# Nanobody variants against SycN

Target, the chaperone SycN of Yersinia enterocolitica: MSWIEPIISHFCQDLGVPTSSPLSPLIQLEMAQSGTLQLEQHGATLTLWLARSLAWHRCEDAMVKALTLTAAQKSGTLPLRAGWLGESQLVLFVSLDERSLTLPLLHQAFEQLLRLQQEVLAP

Starting nanobody, numbered sequentially along the chain: QLQLVESGGGLVQAGGSLRLSCTASGSISLMGWFRQGPGKEREFVAYIQWDSGSTYYADSVKGRFTISRDNAKNTLYLQMNSLKSEDTAVYYCAAWYDAGNFLDMVWGKGTRVTVSS

The two are predicted to dock like this:
Amino acid sequence: MSWIEPIISHFCQDLGVPTSSPLSPLIQLEMAQSGTLQLEQHGATLTLWLARSLAWHRCEDAMVKALTLTAAQKSGTLPLRAGWLGESQLVLFVSLDERSLTLPLLHQAFEQLLRLQQEVLAP
Amino acid sequence: QLQLVESGGGLVQAGGSLRLSCTASGSISLMGWFRQGPGKEREFVAYIQWDSGSTYYADSVKGRFTISRDNAKNTLYLQMNSLKSEDTAVYYCAAWYDAGNFLDMVWGKGTRVTVSS
């Protein structure tokens, strides 16, 4: 059992999602507006994946914006990355070191992924 | 892993021309040019859809810059004409490349273009 599981479980509770012990190495949360959040434990790393399907006509602009917005790294922000799944899914993600994981850091990571998604999709 | 290798940067007088190249080592979905001028954030310049050849340009470069590709050489080009001092920047090649059913992003290291008056 990973020592970070209570942190992950508390985070899920904060989002109103029940969890059961032991936690799956891959936890999936569905959100009405923002798509799917996955938390993946792998080695000493926890990765948050935020995936959202886009309408066909938004995909090219989103790909260009994702390149632009993830190229700039600012002090005080996590190193967010972007990927693309299939023809229409924008995937935003960040990997966190388990050794320094805290509940506030996990919330910060989620909030930053949500804000980046909104910026990529802004008109 | 995909690698992007840019070339063609240099010093040029205003009104002059320059051609940038970027060679990719793998399968490309969308590829483009970005630039970062002194004291500015990185900005979009132009992109091309690799398969269809469809292109799009930032308003500031329309009519002066032409993006193109050579599929056989897996190479992206940017022909820059009528250069202005505000075009001075580090120019970056960037791509969404196909790593299976997942596209990933890669950036080149950049090539400097300086337009003197």

All structures here are computer models, and the effects on binding are predicted from them, not measured.

1. Binder Gln49, which hydrogen-bonds to target Glu60 and rests against it, changes to Asn. The resulting design is predicted to bind slightly more tightly than the start and becomes the current lead. Asn49 keeps the hydrogen bond without the packing, so the shorter amide may reach the carboxylate with less flexibility to lose.

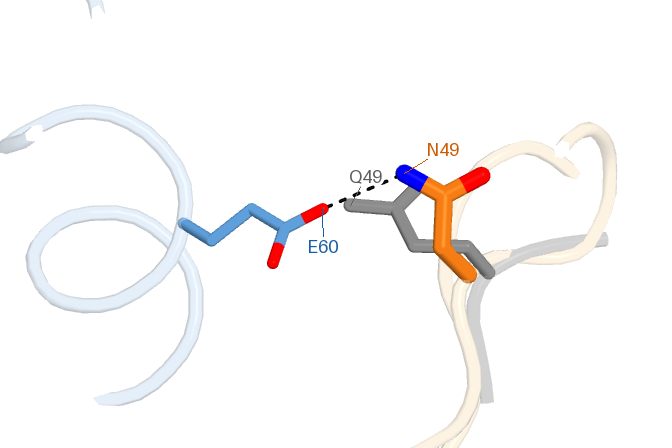
Gln49 to Asn beside target Glu60, with the old side chain gray, the new one orange and target residues blue. Here and below, any dashes link polar atoms that lie close in one sampled model; only those that persist from model to model count as bonds in the text.

2. Binder Leu103, which lies against target Trp84 and shares a backbone hydrogen bond with it, changes to Phe. As long as Phe103 is included, the binder is expected to underperform the current lead. The backbone bond survives, but the packing on Trp84 goes, and binder Tyr56 replaces Tyr47 in bonding to target Glu60. The rigid ring probably fits here less well than leucine.

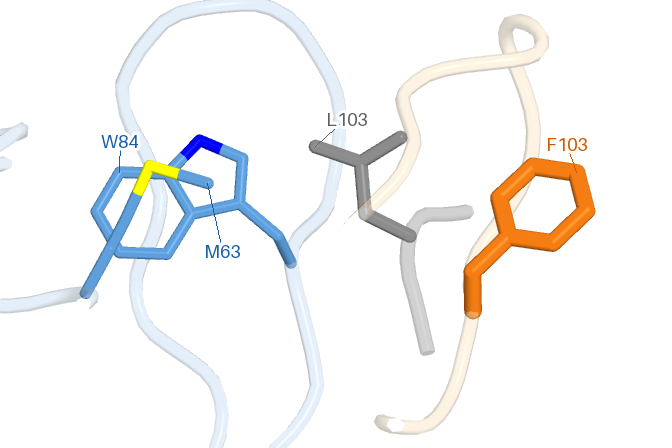
Leu103 to Phe, with target Met63 and Trp84.

3. Binder Ala94, in contact with target Leu67, changes to Met. Once this substitution is made, the predicted interaction is severely undermined. No reliable binding arrangement emerges, which suggests there is little room for a long side chain against the target helix.

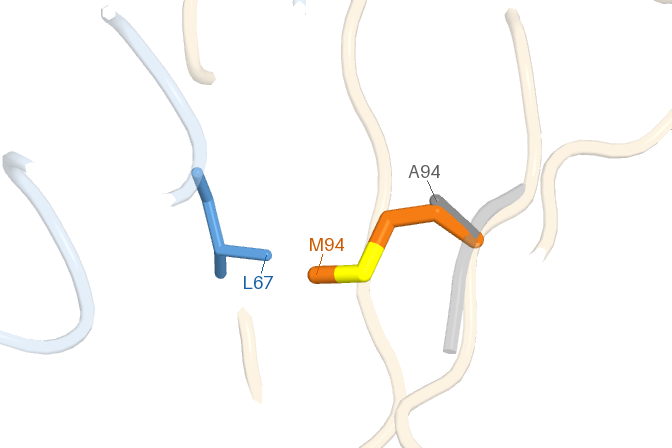
Ala94 to Met near target Leu67, with the old binder overlaid on the new pose.

4. Binder Phe102 changes to Gly and Met105 to Phe. Phe102 covers target Gly83, Trp84, Leu85 and Val91, while Met105 meets target Ala66, Leu67 and Ala82. The result is a far looser predicted binder than the current lead, with no dependable pose. Stripping one hydrophobic contact and crowding another could each contribute.

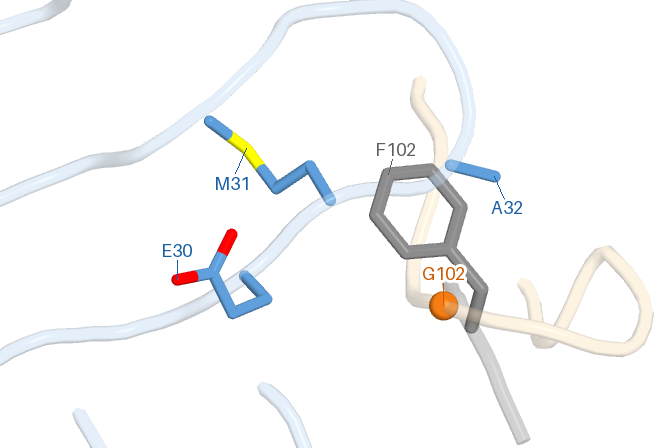
Phe102 to Gly near target Glu30, Met31 and Ala32, with the old binder overlaid on the new pose.

5. Binder Asn49, hydrogen-bonded to target Glu60, changes to Arg. With Arg49 included, the binder is predicted to fall behind the current lead. The binder shifts: Arg49 lies against target Trp84 and bonds to the Gly86 backbone, while binder Tyr47 loses its hold on Glu60. Despite its complementary charge, arginine seems too long to take over the amide's role.

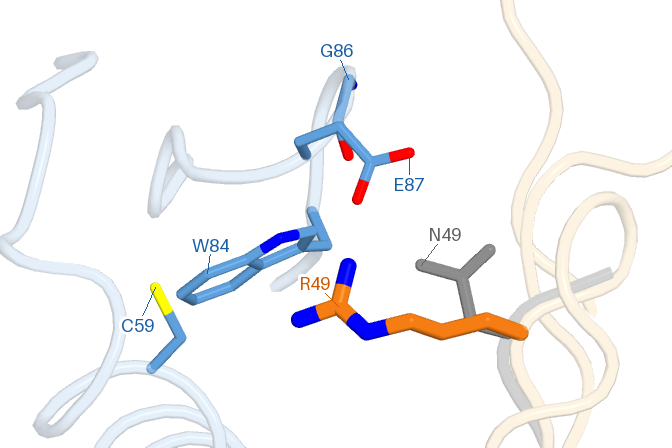
Asn49 to Arg near target Cys59, Trp84, Gly86 and Glu87, with the old binder overlaid on the new pose.

6. Binder Trp96 changes to Val and Phe102 to Gly. Trp96 bonds to the backbone of target Met63 and contacts Met63, Leu67, Ala82, Gly83 and Trp84; Phe102 covers target Gly83 to Leu85 and Val91. Once both substitutions are made, modelled binding is greatly weakened. The binder cannot be placed with confidence, plausibly because so much nonpolar surface is gone.

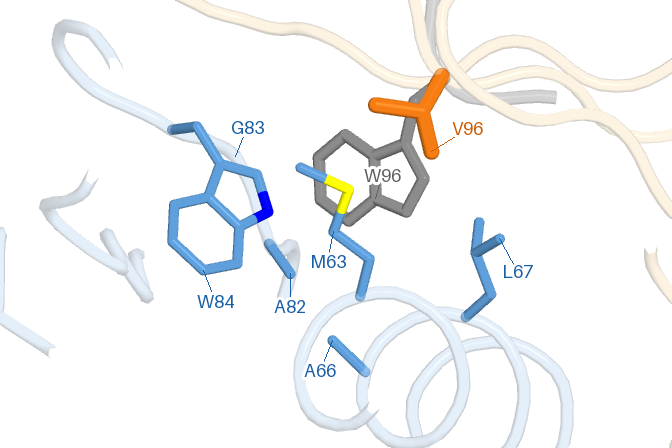
Trp96 to Val, with target Met63, Leu67 and Trp84.

7. Binder Ala95, which only grazes target Leu67, changes to Met, and Phe102, on the target patch around Leu85, changes to Lys. This pair gives a much looser predicted binder than the current lead. No trustworthy pose results; added bulk at 95 or a charge on a nonpolar patch could be responsible.

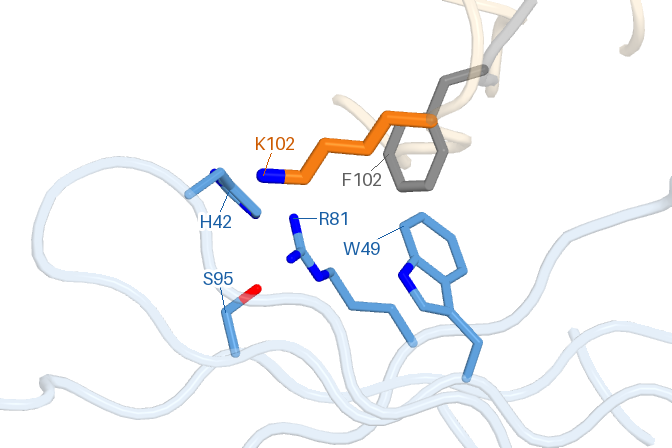
Phe102 to Lys near target His42, Trp49, Arg81 and Ser95, with the old binder overlaid on the new pose.

8. Binder Ala95, in marginal contact with target Leu67, changes to Trp. As long as it carries Trp95, the binder is expected to trail the current lead by a wide margin. There is no reliable pose to explain this, though the large ring may disturb the nanobody's own packing next to Trp96.

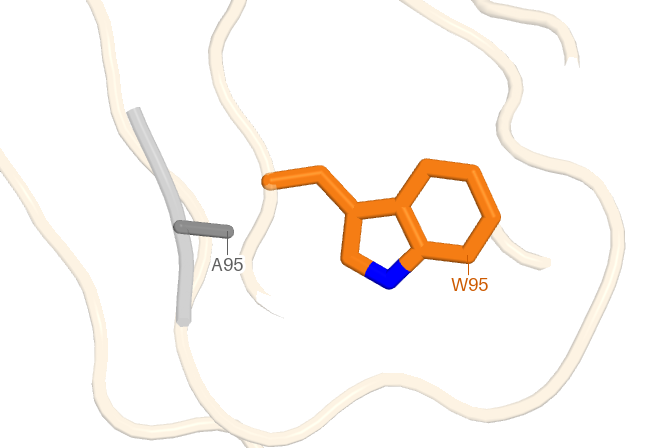
Ala95 to Trp, with no target residue near enough to draw.

9. Binder Trp96, which spans target Met63, Leu67 and Ala82 to Trp84, changes to Ser, and Leu103, paired with target Trp84, changes to Phe. Once these are made, the computed interaction is sharply weakened and the placement becomes uncertain. Phe103 is already unfavorable alone, and a small polar serine probably leaves the indole's space unfilled.

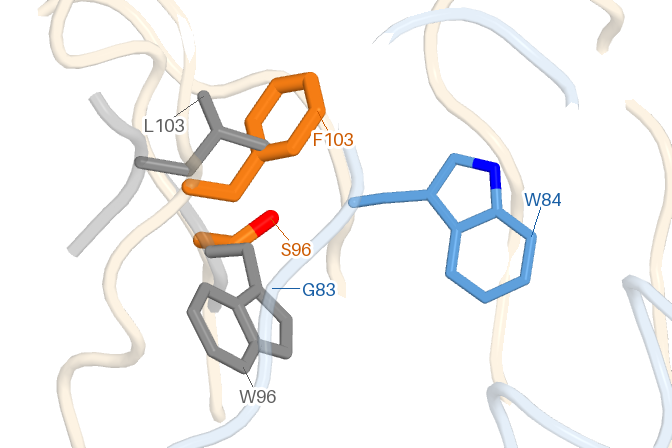
Trp96 to Ser and Leu103 to Phe near target Gly83 and Trp84, with the old binder overlaid on the new pose.

10. Binder Asn101, which brushes target Trp84, Leu85 and Gly86, changes to Ile, and Leu103, bonded to and resting on target Trp84, changes to Met. The design is predicted to bind more tightly than the current lead and replaces it. Ile101 only skims Leu85, Met103 keeps both of leucine's interactions, and binder Phe102 loses contact with Trp84. These contacts do not explain the gain, and neither substitution can be credited alone.

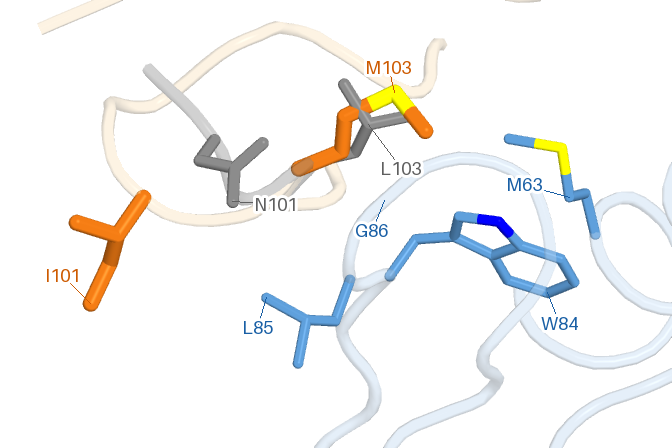
Asn101 to Ile and Leu103 to Met, with target Met63, Trp84, Leu85 and Gly86.

11. Binder Trp96, which reaches from target Met63 to Trp84, changes to Leu, and Met105, now against target Leu67, Thr70 and Ala82, changes to Gly. With both included, the binder is predicted to fall far short of the current lead. No convincing pose is found, perhaps because both substitutions remove material from between the target's helix and strand.

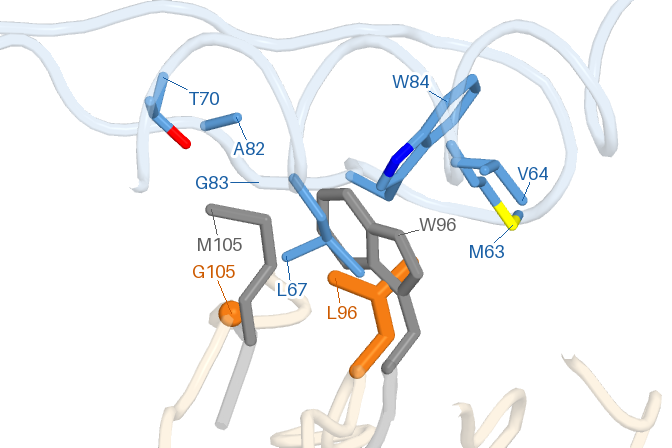
Trp96 to Leu and Met105 to Gly, with target Met63, Leu67, Thr70, Ala82 and Trp84.

12. Binder Tyr47, which bonds to target Glu60 and contacts both it and Val64, changes to Gln, and Trp96, bonded to the target Met63 backbone, changes to Tyr. Once the pair is introduced, predicted binding is heavily undermined and the pose is unreliable. Tyrosine may not reproduce the indole's reach, and glutamine may cover Val64 poorly.

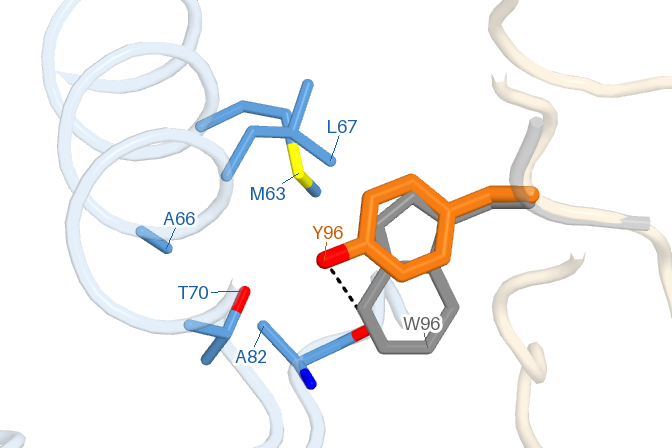
Trp96 to Tyr near target Met63, Leu67 and Ala82, with the old binder overlaid on the new pose.

13. Binder Ser29, which scarcely reaches target Met63, changes to Tyr, and Met103, paired with target Trp84, returns to Leu. The result is a tighter predicted binder and becomes the current lead. Tyr29 takes over the contact with Met63 from binder Leu30, while Leu103 interacts as methionine did. An aromatic ring against methionine is a plausible source of the gain, although the two substitutions are not separated.

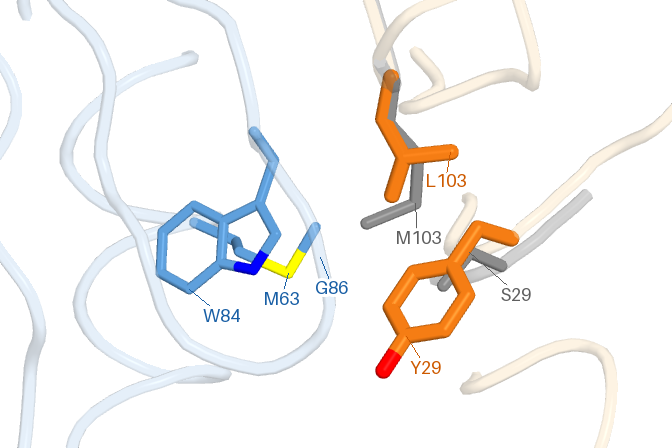
Ser29 to Tyr and Met103 to Leu, with target Met63, Trp84 and Gly86.

14. Binder Tyr47 changes to Met and Asn49 to Tyr; both old residues hydrogen-bond to target Glu60. As long as these substitutions are present, the binder is expected to underperform the current lead greatly. Met47 touches target Val64 and Tyr49 leans on Glu60, but neither forms a hydrogen bond. A new bond from binder Tyr56 to Glu60 apparently does not compensate.

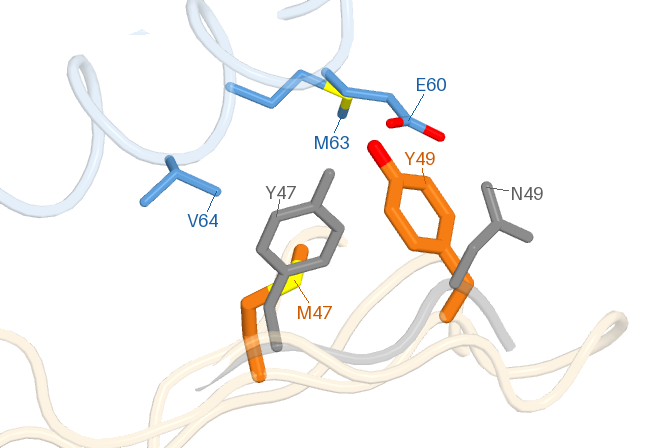
Tyr47 to Met and Asn49 to Tyr, with target Glu60, Met63 and Val64.

15. Binder Met105, nestled among target Leu67, Thr70 and Ala82, changes to Phe. Once this single substitution is made, the modelled interaction is far weaker, with no secure placement. The site probably accepts a slim, flexible chain more readily than a broad ring.

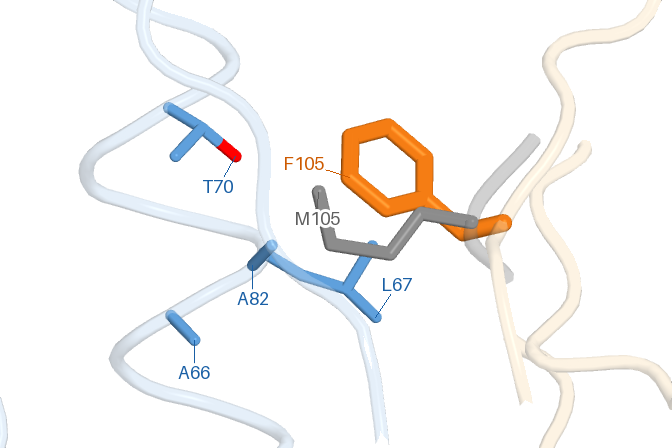
Met105 to Phe, with target Ala66, Leu67, Thr70 and Ala82.

16. Binder Ala95, at the edge of target Leu67, changes to Val, and Phe102, now on target Gly83 and Leu85, changes to Trp. The design is predicted to bind about as tightly as the current lead, which is retained. Val95 stays peripheral, while Trp102 adds contacts with target Trp49, Val91 and Phe93. The patch seems to accommodate a larger aromatic, though the two effects could offset each other.

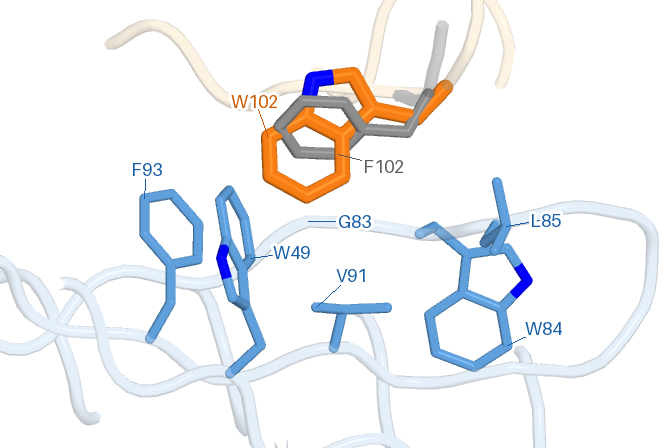
Phe102 to Trp, with target Trp49, Gly83, Leu85, Val91 and Phe93.

17. Binder Trp96 changes to Val and Met105 to Phe; the old residues share target Leu67 and Ala82 among their contacts. With this pair included, the binder is expected to lag far behind the current lead. Its pose is unresolved. Phe105 causes a large loss alone, so the part played by Val96 is unclear.

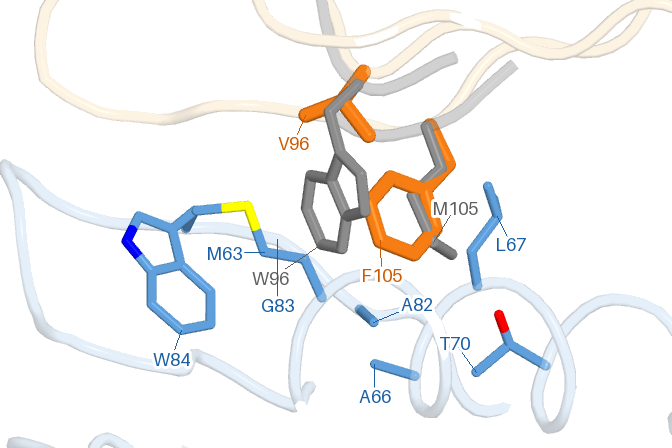
Trp96 to Val and Met105 to Phe, with target Met63, Leu67, Thr70, Ala82 and Trp84.

18. Binder Asn49, bonded to target Glu60, changes to Arg, and Asp104, which forms a salt bridge with target Arg81, changes to Phe. Once both are made, predicted binding drops steeply, and no credible pose remains. Arg49 is unfavorable in design 5, and losing the charge pair may add to the cost.

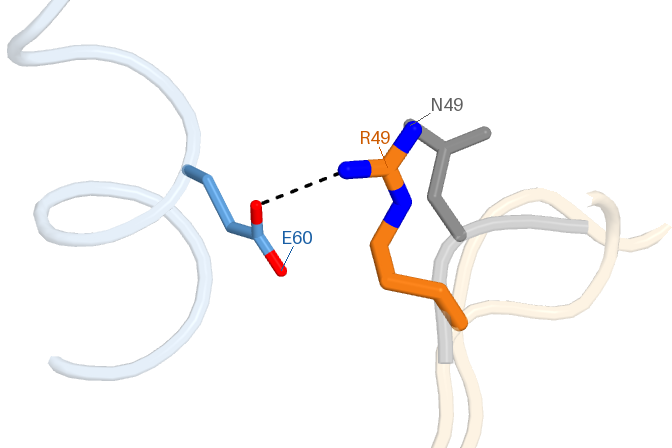
Asn49 to Arg, with target Glu60.

19. Binder Leu103, paired with target Trp84, changes to Tyr, and Met105, against target Leu67, Thr70 and Ala82, changes to Ile. The result is a far looser predicted binder than the current lead. The binder moves: the backbone bond from 103 switches to target Ala82, Ile105 meets target Ala71, and binder Phe34 and Phe44 leave target Val64. The ring, the branched chain or both may be incompatible with the original alignment.

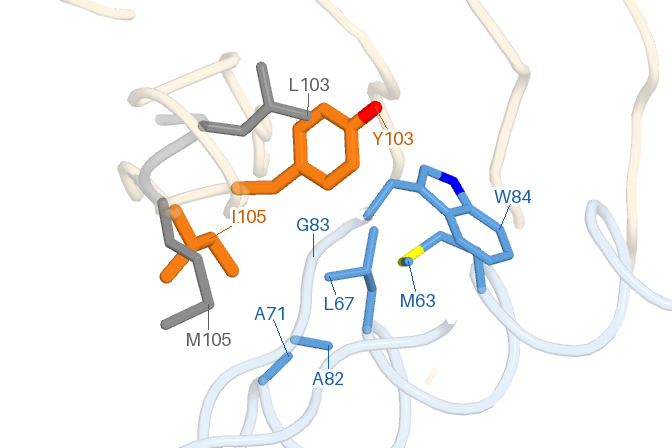
Leu103 to Tyr and Met105 to Ile near target Met63, Ala71, Ala82 and Trp84, with the old binder overlaid on the new pose.

The best overall is design 13: QLQLVESGGGLVQAGGSLRLSCTASGSIYLMGWFRQGPGKEREFVAYINWDSGSTYYADSVKGRFTISRDNAKNTLYLQMNSLKSEDTAVYYCAAWYDAGIFLDMVWGKGTRVTVSS

It carries Ser29 to Tyr, Gln49 to Asn and Asn101 to Ile. It is predicted to bind far better than the start, with moderate confidence in the modelled interface.

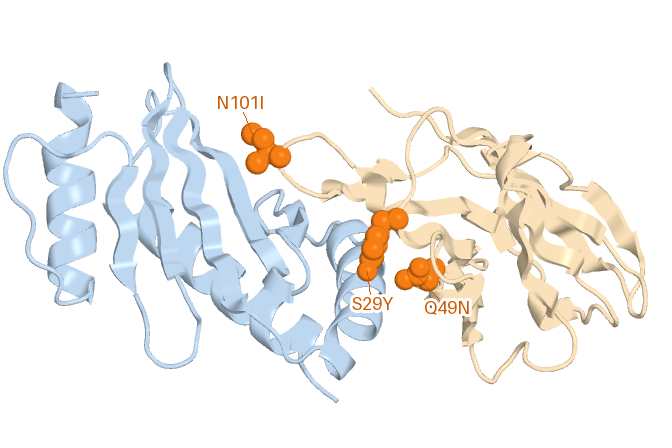
The final complex, with the target pale blue, the binder pale orange and side chains that differ from the start as orange spheres.

The predictions favor a binder that covers the nonpolar surface between SycN's helix (Met63, Val64, Leu67) and strand (Ala82 to Leu85). Binder Trp96 bridges the two, and every design replacing it fares much worse, though none changes it alone. Beside it, the preferred binder residues are a flexible Met at 105, Phe or Trp at 102, and Leu or Met at 103, whose backbone pairs with target Trp84. Binder Phe34, Phe44 and Trp107 line the helix, while Tyr29 and Ile101 each arrive as part of a favorable pair.

Among polar contacts, the models favor binder Tyr47 and a short amide at 49, both bonding to target Glu60, and retain binder Asp104 opposite target Arg81. They disfavor Arg at binder position 49, aromatic rings at 103 or 105, and bulky residues at 94 or 95. Gly or Lys at 102 also looks best avoided, although each appears only alongside another substitution.